# Mutating a nanobody against IspG

An arginine sits amid acidic side chains on a helical surface of IspG (GcpE), the 4-hydroxy-3-methylbut-2-en-1-yl diphosphate synthase of Actinomycetes. The binder facing it is a nanobody. All structures and binding outcomes here are computer predictions, not measurements.

Target, possibly one domain of the enzyme: MSQAALAVSHFQRRDLEAAHAAGVRTLNLTRQVQSSRAVEAVQNIKRQLVPLGRHPLVADFNERAQELLAA

Starting nanobody: QVQLQESGGGLVQAGGSLRLSCAASERNLSDYYVGWFRQAPGREREFLAQIRGRLGKTYYAESVKDRTTISRDNAKNTVYLEMNNLNADDTGIYFCAALDLFKASGPGDYDYWGQGTQVTVSS

Modelled complex:
């Protein structure tokens, strides 16, 4: 939860390395906890990424998130 | 954590092919990015190919993509590297490596490495 909010904040400031790190931590927590709240946090990060979609760190996060959500 | 063992190296004639195996224990390779690398003496380690997660997307180094295939057999928990049309420049130690998708590491920062298998291409 707090990691997801941190990731969104970093994306809004375009600190993409910090955003990627917090985003991946959010994915790890979501994998460990099966809750609709955790999944929604991941979906919110993905929504914030749409305008930034070409950056390599954004693409990497999207691929990892897709792996989590497809499971 | 995940333990990787390469096999399938050895002496290969120029123009020939190789098929290397990277078998894992303790953890399922479909939960990792798995890459193949090689290193010739006195040179930096070179990325060759990568297969990613359960979806199995693949990436290849531009220098080898036209003759290289990475694949995975989930039942055997093994990732393979096939490379055709070998030449002397392909001689080196070949390593497989694994990256946990859910660690906060960058996309190129592999944490787990095998011991390597020697490939020697004779002319």
């Amino acid at each position: 939860m707090s990691q997801a909010a941190l990731a969104v904040s970093h994306f809004q400031r375009r600190d993409l390395e910090a955003a990627h790190a917090a985003g991946v931590r959010t994915l790890n927590l979501t994998r460990q906890v099966q809750s609709s709240r955790a999944v929604e946090a991941v979906q919110n990060i993905k929504r914030q990424l749409v305008p930034l979609g070409r950056h390599p760190l954004v693409a990497d996060f999207n691929e990892r998130a897709q792996e989590l959500l497809a499971a | 954590q995940v333990q990787l063992q390469e096999s399938g190296g050895g002496l290969v004639q120029a123009g020939g092919s190789l098929r290397l195996s990277c078998a894992a224990s303790e953890r399922n390779l479909s939960d990792y990015y798995v890459g193949w690398f090689r290193q010739a003496p006195g040179r930096e380690r070179e990325f060759l190919a990568q297969i990613r997660g359960r979806l199995g997307k693949t990436y290849y180094a531009e220098s080898v993509k036209d003759r290289t295939t990475i694949s995975r057999d989930n039942a055997k928990n093994t990732v393979y590297l096939e490379m055709n049309n070998l030449n002397a420049d392909d001689t080196g130690i070949y390593f497989c490596a694994a990256l946990d998708l859910f660690k906060a590491s960058g996309p190129g920062d592999y944490d787990y490495w095998g011991q390597g298998t020697q490939v020697t291409v004779s002319s």

Numbering is sequential along each chain, with no antibody scheme. The target's Arg64 lies near Asp60, Glu63 and Glu67, and the nanobody reaches this site mainly through CDR2 and CDR3. Mutations are always in the binder, and each mutant is compared with the baseline, the best design so far.

## L99K

Leu99 in CDR3 grazes the target's Arg64. How does L99K change predicted binding?

It erodes binding, and no reliable pose emerges. A positive charge beside Arg64 may be hard to accommodate in this setting.

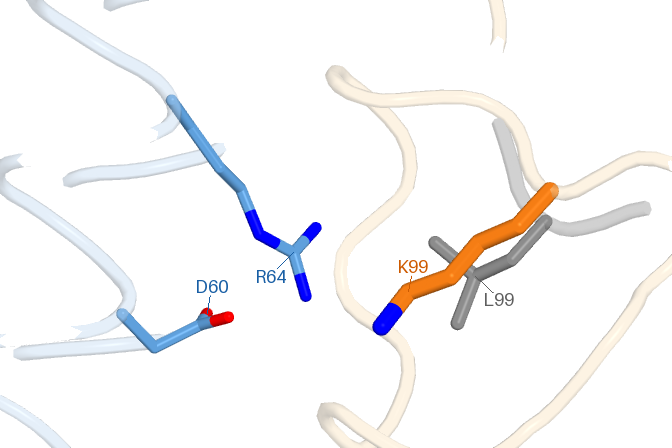
L99K near the target's Asp60 and Arg64, with the old side chain gray, the new one orange and target residues blue. Only one of the repeated predictions is pictured each time, with dashes for its possible hydrogen bonds; only those that persist from model to model count as bonds in the text.

## G53N

Gly53 in CDR2 brushes the target's Glu67. Is G53N expected to bind better or worse?

About the same, so the baseline stays. Asn53 is just as peripheral. Elsewhere, binder Asp31 gains a salt bridge to target Arg31 and binder Tyr33 gains contacts, while binder Leu55 and Tyr59 lose hydrogen bonds. These shifts may cancel.

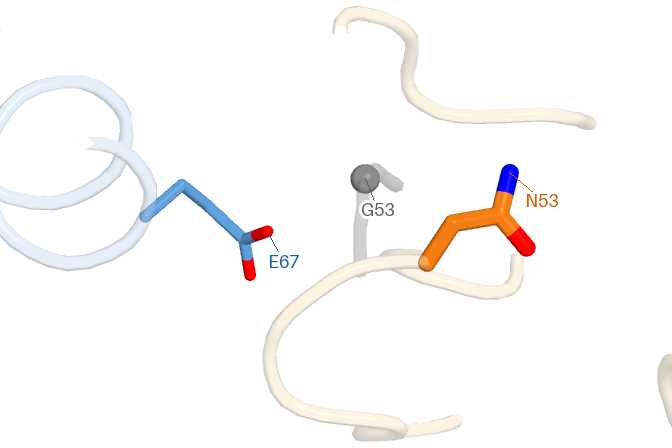
G53N beside the target's Glu67.

## L55N

Leu55 in CDR2 rests against the target's Gln66 and Glu67, with a backbone hydrogen bond to Glu67. What would you anticipate from L55N?

Predicted binding declines, and the pose is uncertain. A polar amide probably cannot replace leucine's nonpolar packing.

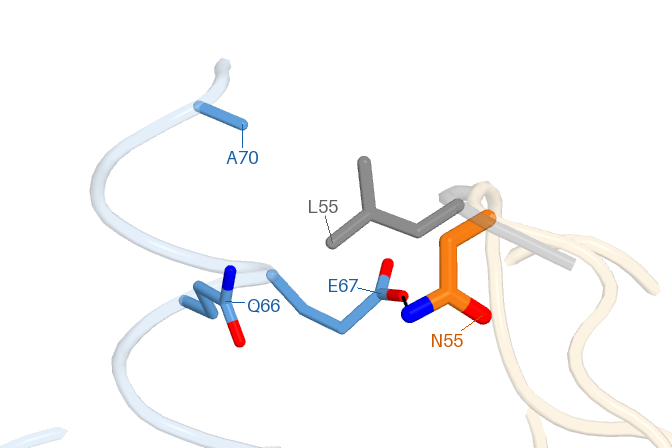
L55N with the target's Gln66, Glu67 and Ala70.

## F102Y

Phe102 in CDR3 lies against the target's Leu27, Asn28, Arg31 and Leu68. Does F102Y reduce the modelled hold?

No, the hold becomes firmer, and this mutant becomes the baseline. Tyr102 keeps the same neighbors, and binder Leu55 now also reaches target Ala70. The hydroxyl may suit this partly polar patch, though no new hydrogen bond appears.

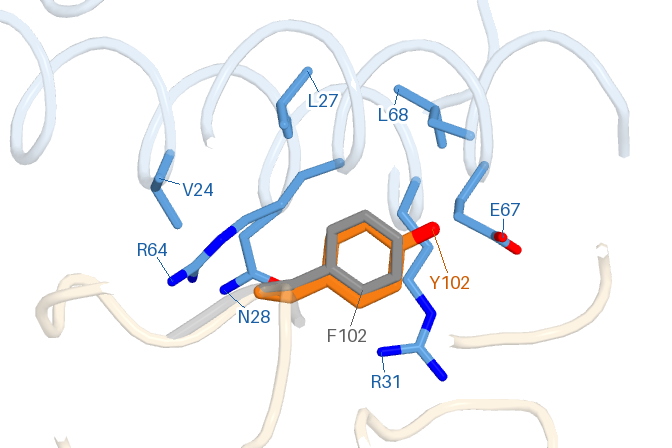
F102Y among target residues including Leu27, Asn28, Arg31 and Leu68.

## S105D

Ser105 in CDR3 lightly touches the target's His20 and Arg64. Will S105D let the binder engage more strongly?

No, far less strongly in the prediction, with no dependable pose. Although Arg64 might seem a natural partner, a carboxylate could be costly to bury or could distort the loop.

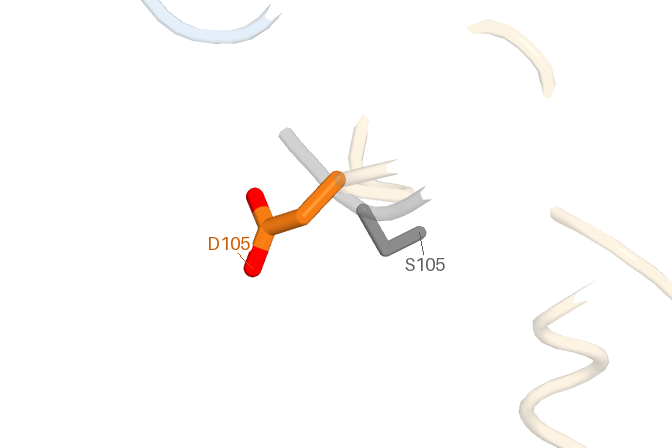
S105D, with no target residue close enough to be drawn.

## Y33H+R54I+Y102F+G106S

Tyr33 in CDR1 skims the target's Asp60, Glu63 and Arg64, and Arg54 in CDR2 makes a backbone hydrogen bond to Glu67. In CDR3, Tyr102 covers the Leu27 patch and Gly106 grazes His20 and Arg64. Are these mutations likely to reinforce the interaction?

No, they likely undermine it severely, and no pose is convincing. Y102F undoes an earlier gain, but the loss cannot be assigned to one mutation.

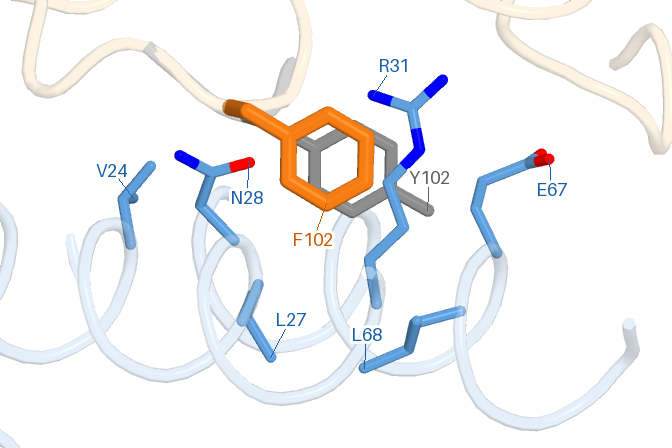
Y102F near the target's Leu27, Asn28, Arg31 and Leu68, with the mutant laid onto the earlier pose.

## Y33F+K57L+Y59L+S105N

Tyr33 and Ser105 make only light contacts. In CDR2, Lys57 grazes the target's Glu63 and Tyr59 hydrogen-bonds to it. What does this set do to predicted binding?

It erodes binding sharply, leaving no trustworthy pose. Removing polar groups around Glu63 is a plausible cause, though none is tested alone.

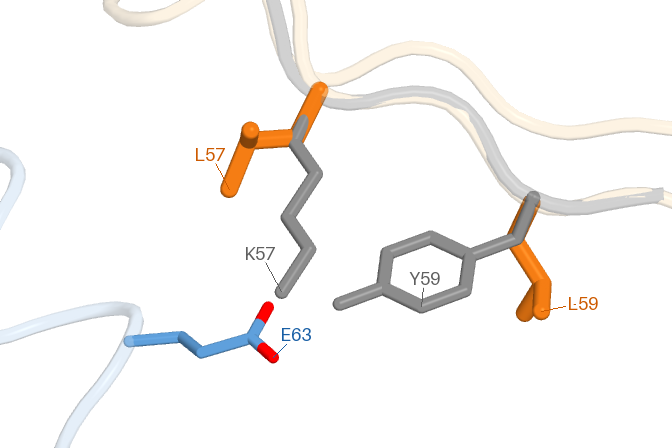
K57L and Y59L near the target's Glu63, with the mutant laid onto the earlier pose.

## Y33D+R52H+G53V+Y59H

Arg52 in CDR2 forms a salt bridge with the target's Glu63, Tyr59 hydrogen-bonds to the same glutamate, and Tyr33 and Gly53 make glancing contacts. Would this mutant be a better one to order than the baseline?

No, predicted binding drops, and the pose changes. Asp33 pairs with target Arg64 but sits near the like-charged Asp60. His52 only brushes Arg64, Val53 has no steady contact, and His59 bonds to Glu63 while packing against Pro56 and Asp60. Repulsion and the lost Arg52 bridge may outweigh the gains.

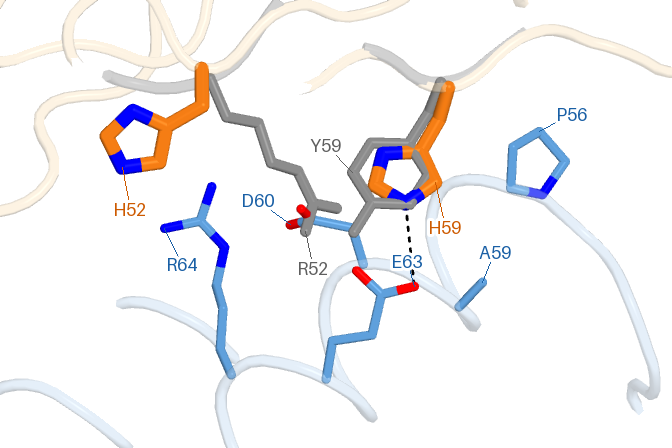
Y59H and R52H near the target's Pro56, Asp60, Glu63 and Arg64, with the old binder laid onto the new pose.

## G53E+L55N+L99D+P107D

Gly53 and Leu99 barely reach the target, Leu55 covers its Gln66, Glu67 and Ala70, and Pro107 in CDR3 rests on its Asp60. What outcome would you expect?

A steep predicted decline, with no settled pose. The set brings three carboxylates toward an acidic helix and includes L55N, already unfavorable alone.

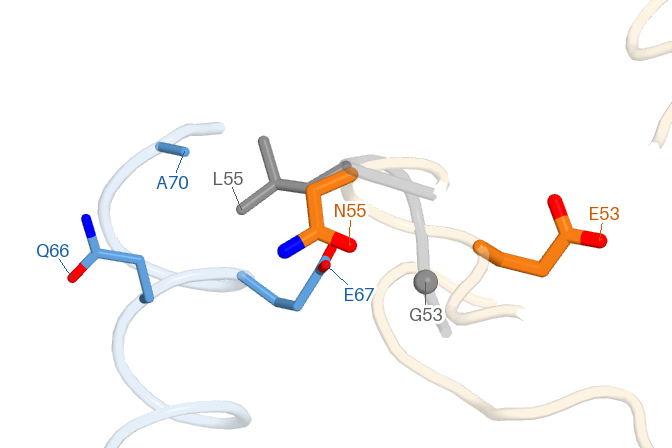
L55N and G53E near the target's Gln66, Glu67 and Ala70, with the mutant laid onto the earlier pose.

## D31G+R54K+L55E+L99N

Asp31 in CDR1 grazes the target's Arg31, and Leu99 its Arg64. Arg54 and Leu55 make backbone hydrogen bonds to Glu67, and Leu55 also packs there. Do these mutations weaken the computed hold?

Yes, greatly, and the binder cannot be placed with confidence. Trading leucine for an acid beside Glu67 is one suspect among several.

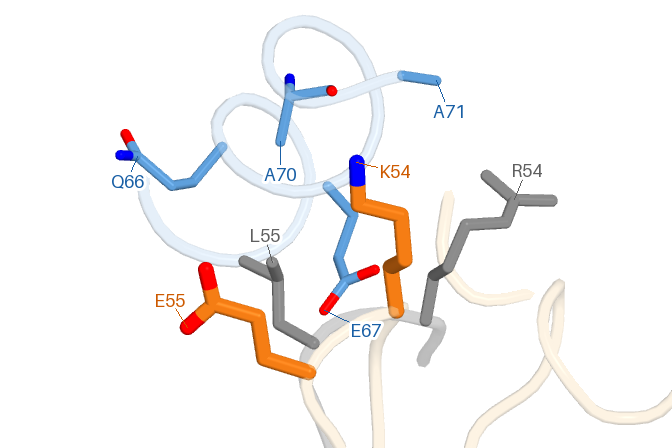
L55E and R54K near the target's Gln66, Glu67, Ala70 and Ala71, with the mutant laid onto the earlier pose.

## L101Y

Leu101 in CDR3 nestles against the target's Arg64 and Glu67, with a backbone hydrogen bond to Arg64. Will L101Y strengthen engagement?

No, predicted engagement is far weaker, and the pose is unresolved. The ring may be too bulky for this space.

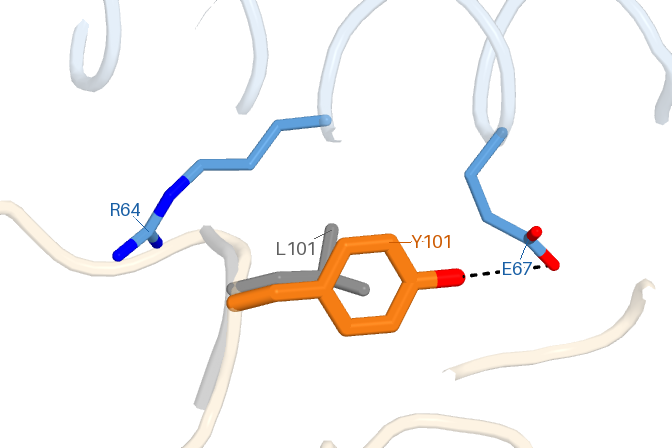
L101Y with the target's Arg64 and Glu67.

## L101S

The same leucine, against target Arg64 and Glu67, now becomes serine. Is L101S likely to reinforce the interaction?

No, it likely undermines it badly, again without a reliable pose. Serine is probably too small and polar to cover the hydrocarbon stems of those side chains.

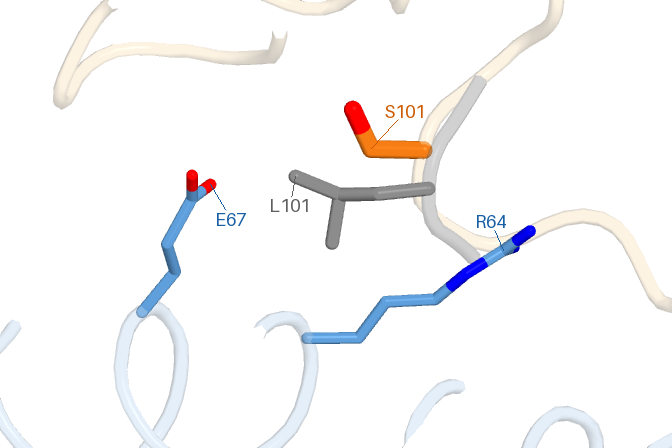
L101S with the target's Arg64 and Glu67.

## S105R

Ser105 still only brushes the target's His20 and Arg64. How does S105R affect modelled binding?

It leaves binding about as is, and the baseline stands. Arg105 makes a backbone hydrogen bond to Arg64, against which binder Tyr33 now packs. Since arginine is tolerated, aspartate's problem here seems to be charge or shape more than size.

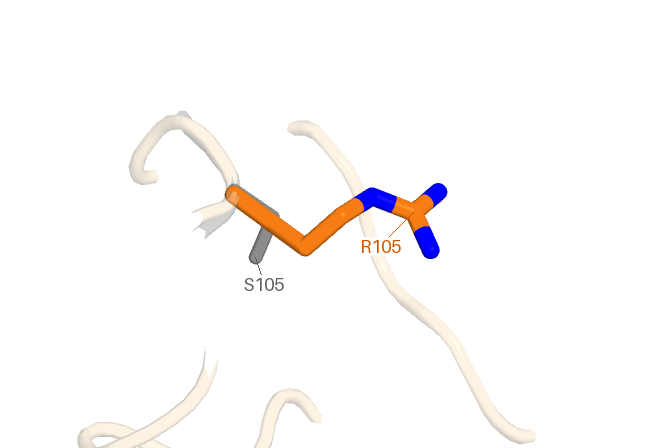
S105R, with no target residue near enough to be shown.

## R52T+L99K+K103R+A104V

Arg52 has its salt bridge to the target's Glu63, and Leu99 grazes Arg64. Lys103 and Ala104 in CDR3 just reach target Val24. Should this mutant bind better or worse?

Better; predicted binding improves, and all four mutations join the baseline. Thr52 hydrogen-bonds to Glu67, Lys99 forms a salt bridge with Asp60 despite nearby Arg64, Arg103 makes a backbone hydrogen bond to Arg64, and Val104 packs against Ala21, Val24 and Arg25. Binder Tyr33 and Gly53 also gain contacts with Glu67, and binder Lys57 bonds to Gln66.

No single mutation can take the credit. L99K is unfavorable alone, so its effect appears to depend on the accompanying changes.

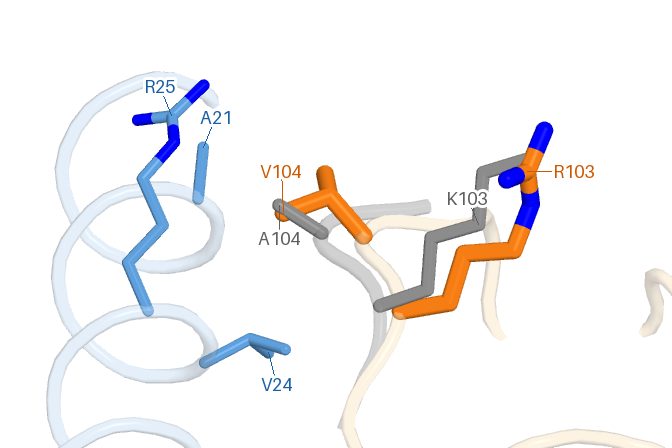
A104V and K103R near the target's Ala21, Val24 and Arg25.

## L101R

Leu101 keeps its packing against the target's Arg64 and Glu67 and its backbone bond. What would you anticipate from L101R?

A large predicted decline, with no credible pose. Arginine could pair with Glu67 but would also face Arg64. All three replacements suggest that this spot needs leucine's size and nonpolar character.

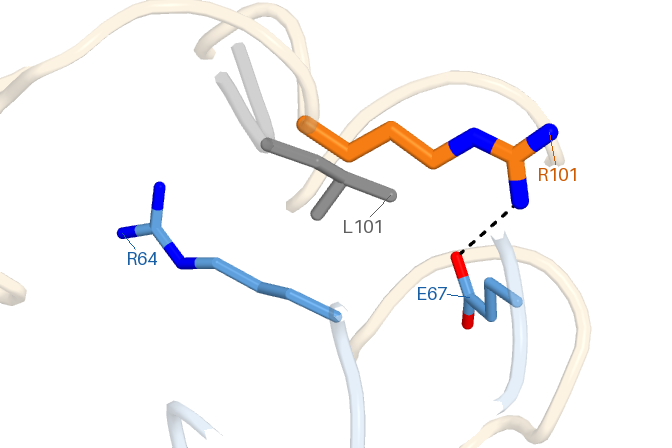
L101R with the target's Arg64 and Glu67.

## Y33H

Tyr33 now hydrogen-bonds to the target's Glu63, including its backbone, and packs against Glu63 and Glu67. Does Y33H loosen the predicted hold?

No, the hold becomes firmer, and Y33H is carried forward. Yet His33 only skims both glutamates, and binder Gly53 loses its backbone bond to Glu67. The contacts do not explain the gain.

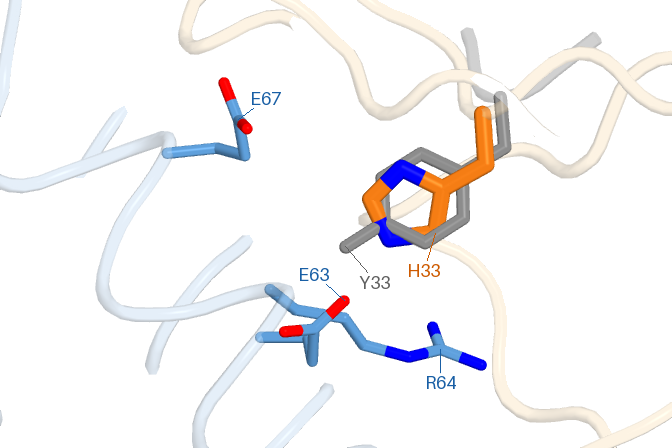
Y33H near the target's Glu63, Arg64 and Glu67.

## G53Y

Gly53 again makes only faint contact with the target's Glu67. Will G53Y let the binder engage more strongly?

No, much less strongly in the prediction. Tyr53 packs against Glu67 and Leu68, and binder Leu101 reaches Leu68, but binder Leu55 loses Ala70. Asparagine is tolerated here in the starting design, so the larger ring may push CDR2 out of place.

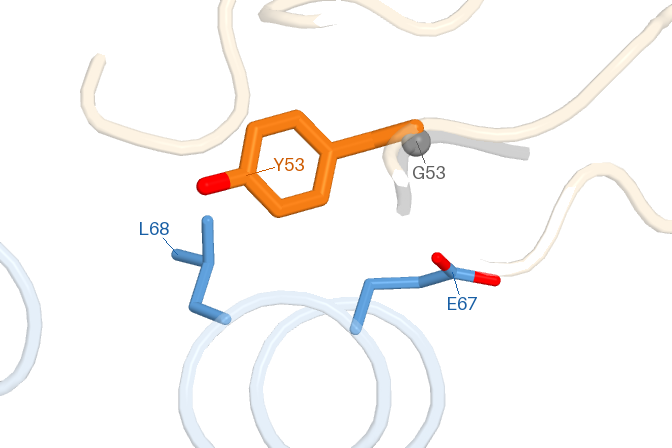
G53Y beside the target's Glu67 and Leu68.

## What the target wants

The best design carries Y33H+R52T+L99K+F102Y+K103R+A104V. It is predicted to bind far better than the start, with a moderately confident interface.

Final nanobody: QVQLQESGGGLVQAGGSLRLSCAASERNLSDYHVGWFRQAPGREREFLAQITGRLGKTYYAESVKDRTTISRDNAKNTVYLEMNNLNADDTGIYFCAAKDLYRVSGPGDYDYWGQGTQVTVSS

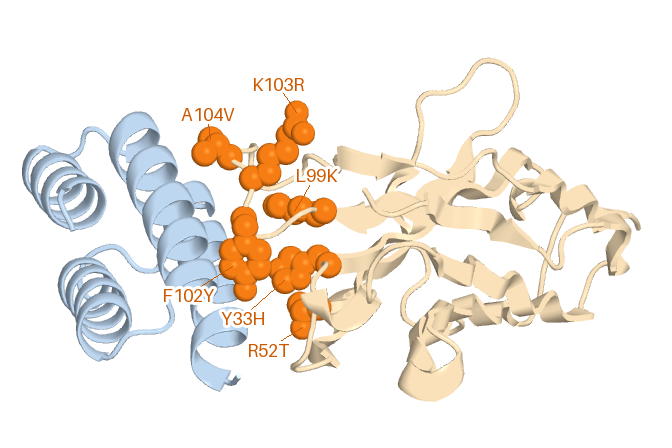
The final complex, with the target pale blue, the binder pale orange and side chains that differ from the start as orange spheres.

In CDR3, the predictions favor leucine at 101 against target Arg64 and Glu67, and tyrosine over phenylalanine at 102 against Leu27, Asn28, Arg31 and Leu68. Binder residues 101, 103 and 105 make backbone hydrogen bonds to Arg64, while Pro107 rests on Pro56, Leu57 and Asp60.

In CDR2, they favor leucine at 55 against target Gln66, Glu67 and Ala70, surrounded by polar contacts: binder Thr52 and Arg54 to Glu67, Lys57 to Gln66, and Tyr59 to Glu63. Thr52, the Lys99 bridge to Asp60, Arg103 and the nonpolar Val104 are supported only as a group. In that background, histidine is preferred to tyrosine at 33.

The predictions argue against replacing Leu101 with a ring, a small polar group or a positive charge, against making position 55 polar, and against a bulky ring at 53. Every mutant that adds an acidic residue also fares worse, though only S105D tests one alone.